# Reshaping a minibinder against a heme-degrading domain protein

The starting design is a 92-residue minibinder that lays its first two helices against a heme-degrading domain-containing protein from Alphaproteobacteria.

Target: MTLDDLATEAARLILPEFTEETALRLGLTVADMARPGRLPIVIDIRTPDRTLFHLAMPGSAPLNDLWARRKSNTALKFQMATLHLQAQMDQKGETLAKHGLPSEDYAPNGGAVPIRVRGVGVVACLTVSGLPQVEDHRLAVRALETLITG

Starting binder: MSEEERAKEEAINYARHVFIDLYDFAKEGAYDLIEETIAMFKNYVDGRFPGLKDFTDKVIARLKELAEKFSEATKEEAKELYEEFAEFARSQ

Here is the predicted structure of the unmutated complex.
Amino acid sequence: MTLDDLATEAARLILPEFTEETALRLGLTVADMARPGRLPIVIDIRTPDRTLFHLAMPGSAPLNDLWARRKSNTALKFQMATLHLQAQMDQKGETLAKHGLPSEDYAPNGGAVPIRVRGVGVVACLTVSGLPQVEDHRLAVRALETLITG
Amino acid sequence: MSEEERAKEEAINYARHVFIDLYDFAKEGAYDLIEETIAMFKNYVDGRFPGLKDFTDKVIARLKELAEKFSEATKEEAKELYEEFAEFARSQ
């Protein structure tokens, strides 16, 4: 995906509101999307201070949980989807180390998508971990799109 | 195309993404991330395609060898290594 594609995608992923009920529905949506293919993913929805939904689908591993946390830390810090940030950094020849962000706690890999609320900004992050990074990202985006249009 | 051939194609596609990630992490000196990326790849393929365990083990062994070369590889050398890796994986 190009930087223009990622920017356009981000602009259309804006919710009118976000509550604990929204997080529950969103997390269950991702889980339902993962079941037919038996996708071995971790699904995480959190704010900086709080986990609202966390599910380890069958076949996932604890490293998926760790990488979900690293990716969501990155998305929340930059208020950008990790795949989008990675594309920006690749274009500039930069890494997260430039920002003093240790790899123990941050990862640039796709799969973390910020949850934006109209008039508010980024309030939470939906993260998928377990697939190739572009597929992690696409699944998260499709779940958000389903919620917005549904 | 057989079920086994489709599984191998999926595993090869994931392995190609792993190669790229490992190159990037090696350039950053993030060697713990290399090991974790390989472990996640192994978990994915072993769990979804248990009949490919011998294939997966061989691909992982090759990725570990290549990771030792990445920190000093030029972009052109990395592209050559990628093409060699892709051919290796298809031959397994």

On binder helix 1, Tyr14 and His17 sit by the target's Pro132, Asp21 hydrogen-bonds to target Asn109 and Gln133, and Phe25 meets target Trp67. On helix 2, Leu33, Glu36 and Met40 gather around the same tryptophan, while Asn43, Tyr44 and Arg48 reach neighboring target loops.

Every structure and binding outcome here comes from calculation, not experiment. Each variant is compared with the parent, the best design up to that point.

## 1. N43H

Predicted binding is improved by N43H, on helix 2. Like asparagine, histidine hydrogen-bonds to the backbone of target Gly59 and rests against target Ala61. Elsewhere, binder Tyr44 gains contact with target Pro132, while binder Tyr14 loses target Leu131. The ring may fit this loop more snugly, though its unchanged partners leave the cause uncertain. His43 is carried forward.

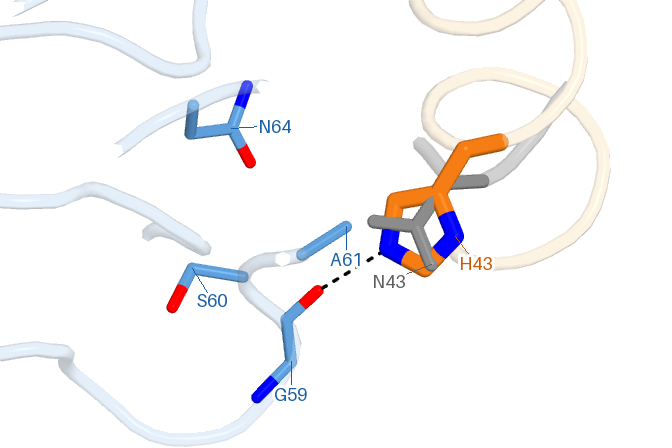
N43H near target Gly59, Ser60, Ala61 and Asn64, with the old side chain gray, the new one orange and target residues blue. Here and below, any dashes link polar atoms that lie close in one sampled model; the text goes by what most predictions agree on, which may be fewer bonds.

## 2. Y14M and F25Y

With Y14M and F25Y, both on helix 1, the variant scores far below the parent and has no reliable placement. In the parent, Tyr14 touches target Pro132, and Phe25 lies against target Trp67 and Pro108. One swap removes an aromatic ring and the other adds a hydroxyl at a nonpolar contact, so either could be responsible.

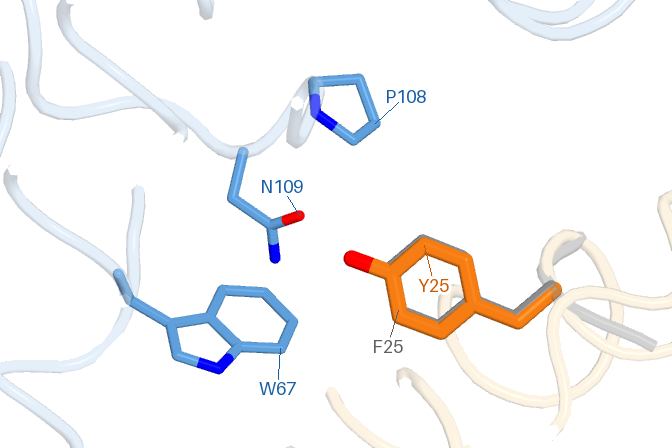
F25Y, overlaid on the parent's pose, with target Trp67, Pro108 and Asn109.

## 3. T37I

T37I, on helix 2, reduces predicted binding. Threonine only grazes target Trp67, and isoleucine makes fuller contact, but binder Phe25 loses target Pro108. The larger side chain may disturb an already well-filled cluster, so the parent stays.

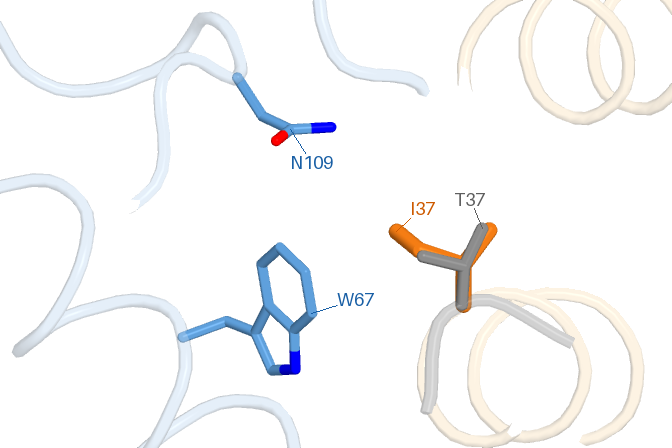
T37I beside target Trp67 and Asn109.

## 4. F25W and R48Y

The pair F25W and R48Y is strongly disfavored by the calculation, which cannot settle on a bound arrangement. Tryptophan may be too bulky for Phe25's place against target Trp67 and Pro108. On helix 2, Arg48 touches target Pro40 and hydrogen-bonds to the backbone of target Gly37 and Arg38, a reach that a stiff tyrosine may not match. The two effects cannot be separated.

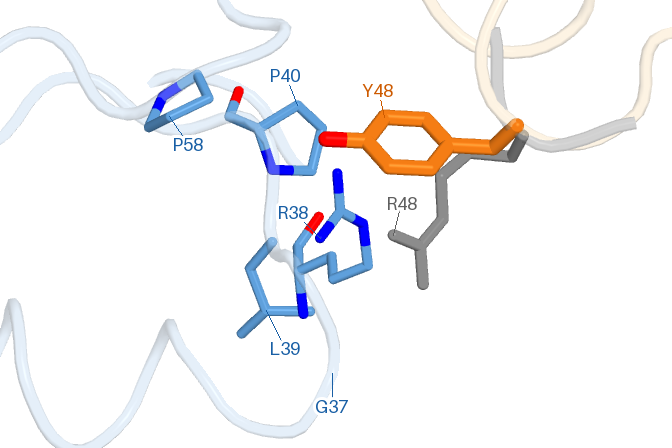
R48Y, overlaid on the parent's pose, with target Gly37, Arg38, Leu39, Pro40 and Pro58.

## 5. A30K and E36D

Predicted binding falls sharply with A30K and E36D, and the binder's position becomes uncertain. Ala30, in the loop between the binder helices, just brushes target Ser103. Glu36 does much more, lying against target Leu63 and Trp67, hydrogen-bonding to that tryptophan and forming a salt bridge with target Arg70. Aspartate keeps the charge but may be too short, although the new lysine could also contribute.

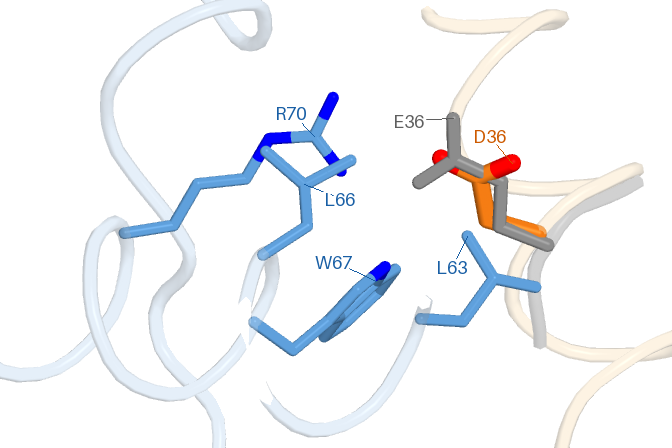
E36D, overlaid on the parent's pose, with target Leu63, Leu66, Trp67 and Arg70.

## 6. F25Y

On its own, F25Y scores below the parent. The ring still meets target Trp67 but loses target Pro108, and binder Asp21 gives up its hydrogen bond to target Gln133. The added hydroxyl plausibly nudges the ring out of place. This loss is smaller than in variant 2, suggesting that Y14M contributes there.

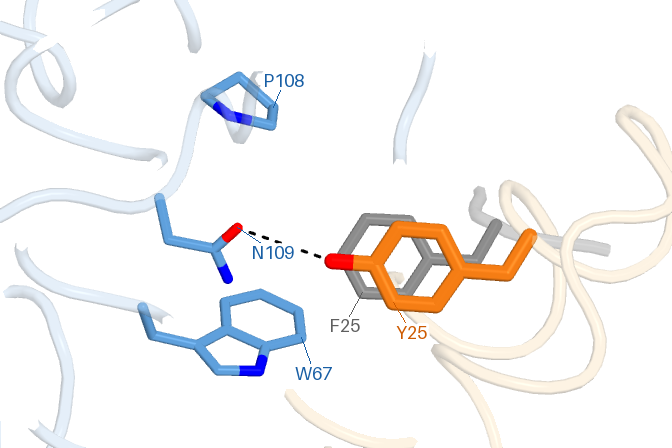
F25Y among target Trp67, Pro108 and Asn109.

## 7. D21L and E36N

Combining D21L and E36N greatly reduces predicted binding, leaving no dependable model of the complex. Leucine cannot make Asp21's hydrogen bonds to target Asn109 and Gln133. Asparagine is shorter than Glu36 and lacks the charge to pair with target Arg70. Both helices lose a polar anchor, so neither swap can be singled out.

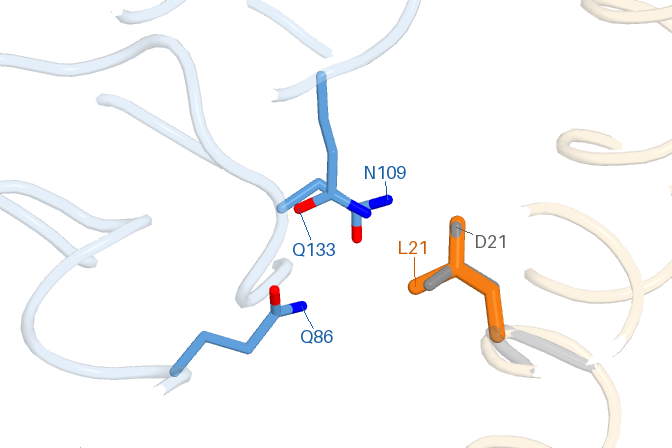
D21L, overlaid on the parent's pose, with target Gln86, Asn109 and Gln133.

## 8. H17Q and R48M

The calculation favors H17Q with R48M. In the parent, His17 has no consistent target contact, whereas Gln17 settles against target Gln133. Met48 gives up arginine's hydrogen bonds to the backbone of target Gly37 and Arg38 but keeps contact with target Pro40, whose nonpolar ring suits it. Those bonds appear dispensable here, though the gain could come from either swap. Both enter the new parent.

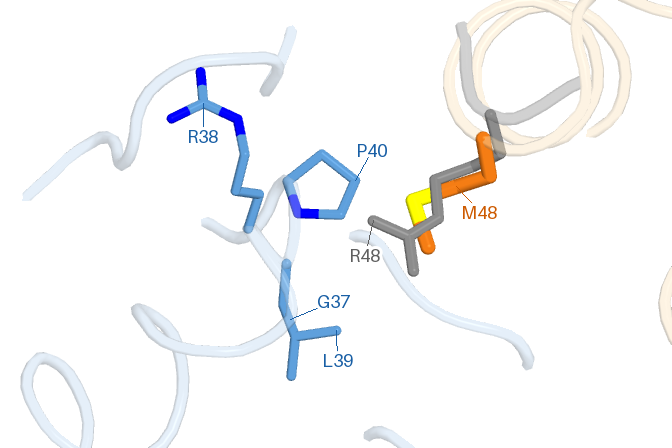
R48M beside target Gly37, Arg38, Leu39 and Pro40.

## 9. E28M

Predicted binding is essentially unchanged by E28M, on helix 1. Glutamate both touches and hydrogen-bonds to target Thr95, while methionine only touches it. The bond may be worth little, or nonpolar contact may compensate. The parent keeps Glu28.

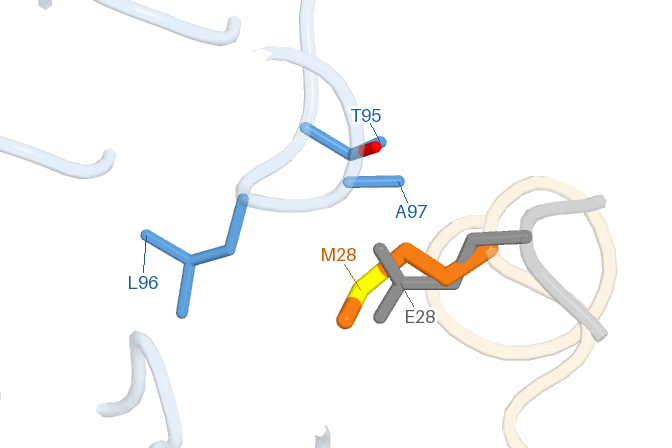
E28M near target Thr95, Leu96 and Ala97.

## 10. F25Y

Applied to the updated parent, F25Y is again disfavored. Tyrosine keeps target Trp67 and this time hydrogen-bonds to target Asn109, but once more loses target Pro108. That recurring loss suggests that the ring's fit matters more than an extra polar bond.

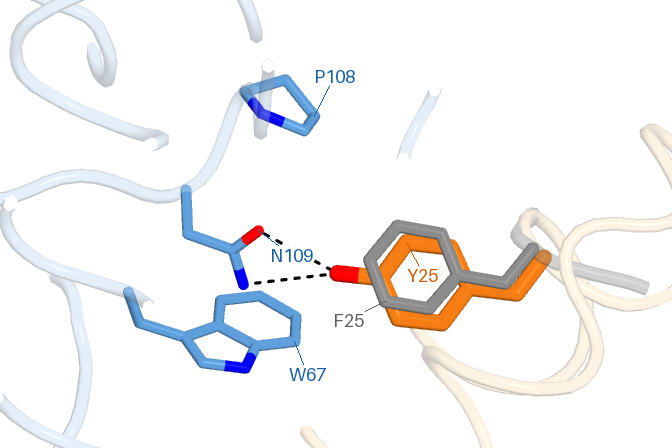
F25Y with target Trp67, Pro108 and Asn109.

## 11. M40Q

The M40Q variant scores far below the parent, with no trustworthy binding position. Met40, on helix 2, nestles against target Leu63 and Trp67. Glutamine is similar in length, but burying its polar amide against these greasy side chains probably costs hydrogen bonds to water.

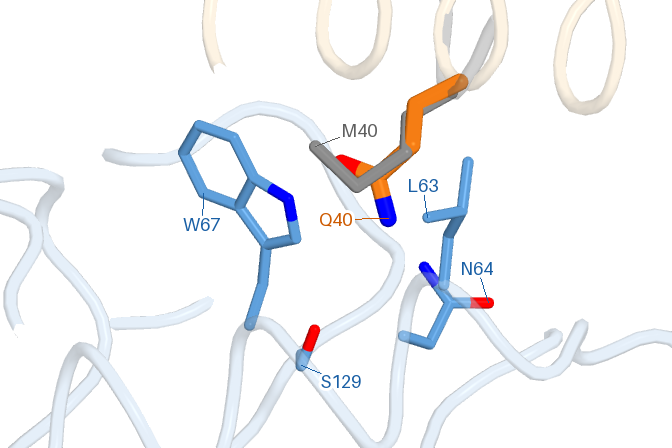
M40Q, overlaid on the parent's pose, with target Leu63, Asn64, Trp67 and Ser129.

## 12. L33E

L33E brings a large drop in predicted binding, and no clear docked arrangement emerges. The parent's Leu33 contacts target Trp67, Arg70 and Ser103. Although the arginine offers an opposite charge, this position seems to need a nonpolar surface against the tryptophan. Glutamate would also add negative charge near binder Glu36.

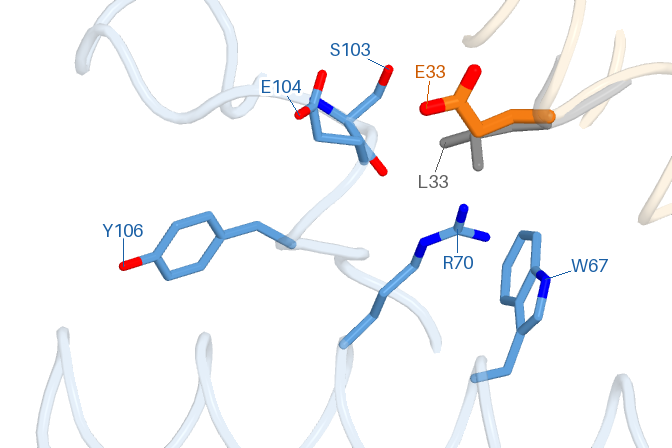
L33E, overlaid on the parent's pose, with target Trp67, Arg70, Ser103, Glu104 and Tyr106.

## 13. Y14F

Y14F is heavily disfavored, and the binder can no longer be placed with confidence. Tyr14 rests against target Pro132, which phenylalanine should also be able to do. The missing hydroxyl has no identified hydrogen bond to the target, so the contacts do not explain this result.

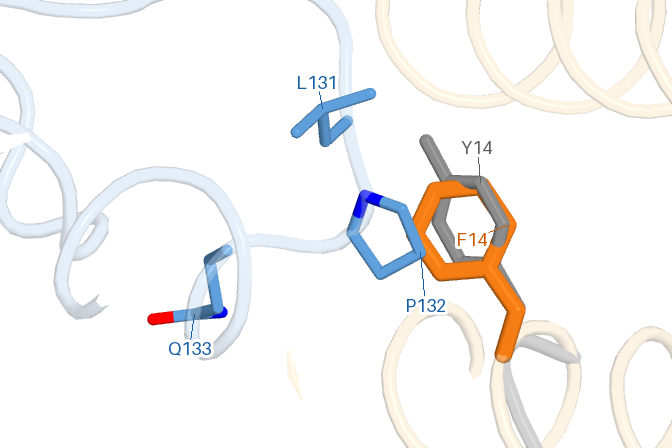
Y14F, overlaid on the parent's pose, with target Leu131, Pro132 and Gln133.

## 14. D32Y

With D32Y, on helix 2, predicted binding is reduced. Aspartate only skims target Arg70 and Ser103. Tyrosine hydrogen-bonds to target Ser103 and the backbone of target Glu104, and also leans on the latter. Yet binder Phe25 loses target Pro108, as in variant 3, suggesting that the added contacts come at the expense of the central fit.

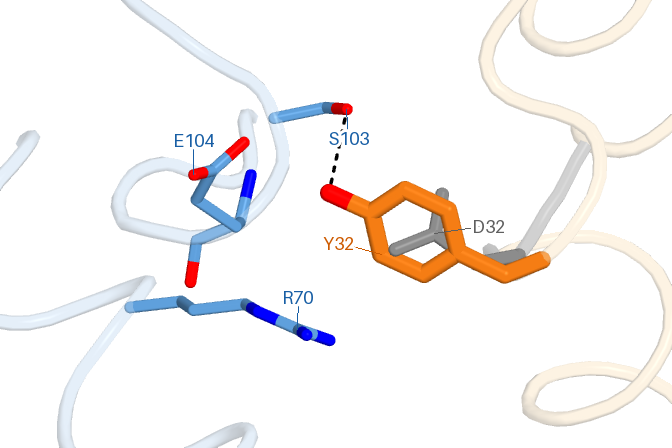
D32Y near target Arg70, Ser103 and Glu104.

## 15. E36M

E36M scores far below the parent and yields no convincing complex. Methionine could cover target Leu63 and Trp67, but cannot reproduce glutamate's hydrogen bond to the tryptophan or its salt bridge with target Arg70. Alongside variants 5 and 7, this suggests that the position needs both reach and negative charge.

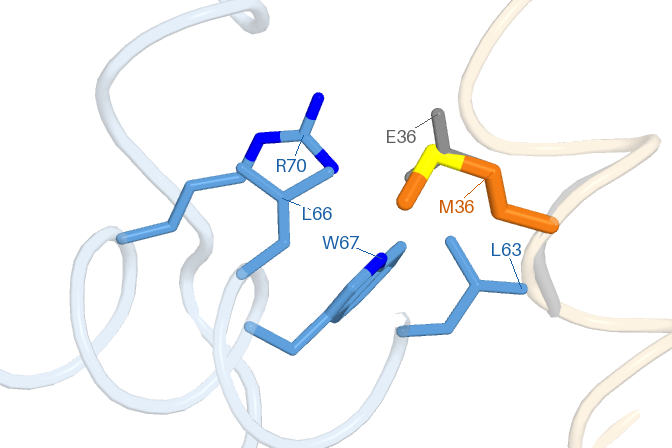
E36M, overlaid on the parent's pose, with target Leu63, Leu66, Trp67 and Arg70.

## What the predictions favor

The best design is variant 8, carrying H17Q, N43H and R48M. Its predicted binding is far better than the starting design's, and its interface is modelled with confidence.

Final binder: MSEEERAKEEAINYARQVFIDLYDFAKEGAYDLIEETIAMFKHYVDGMFPGLKDFTDKVIARLKELAEKFSEATKEEAKELYEEFAEFARSQ

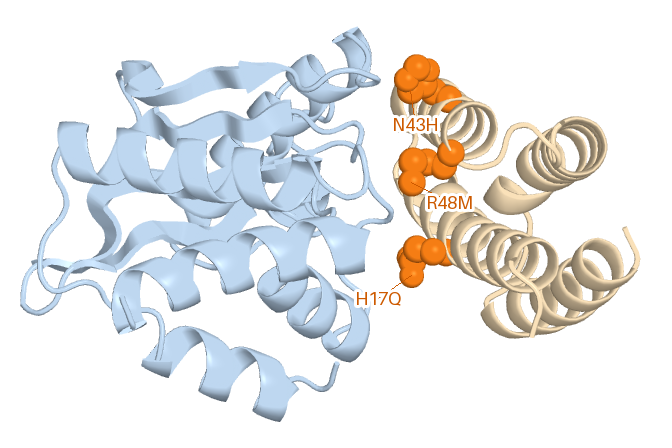
The whole final complex, with the target pale blue, the binder pale orange and side chains that differ from the start as orange spheres.

The predictions favor a close, largely nonpolar fit around target Trp67, supplied by binder Phe25, Leu33 and Met40. Binder Glu36 completes it with a long acidic side chain that reaches target Trp67 and Arg70. On helix 1, tyrosine is preferred at position 14, by target Pro132. Binder Asp21 supplies hydrogen bonds to target Asn109 and Gln133, though it is never swapped alone.

Around this center, the calculation favors histidine at binder position 43, by target Gly59 and Ala61, and Gln17 and Met48 as a pair. Binder Tyr44 spans target Pro40, Leu131 and Pro132 but is untested, and position 28 accepts glutamate or methionine.

The predictions argue against polar replacements at binder positions 33 and 40, shortening or neutralizing Glu36, and enlarging Phe25. They also disfavor added contacts, such as those from binder Ile37 or Tyr32, that coincide with Phe25 losing its hold on target Pro108.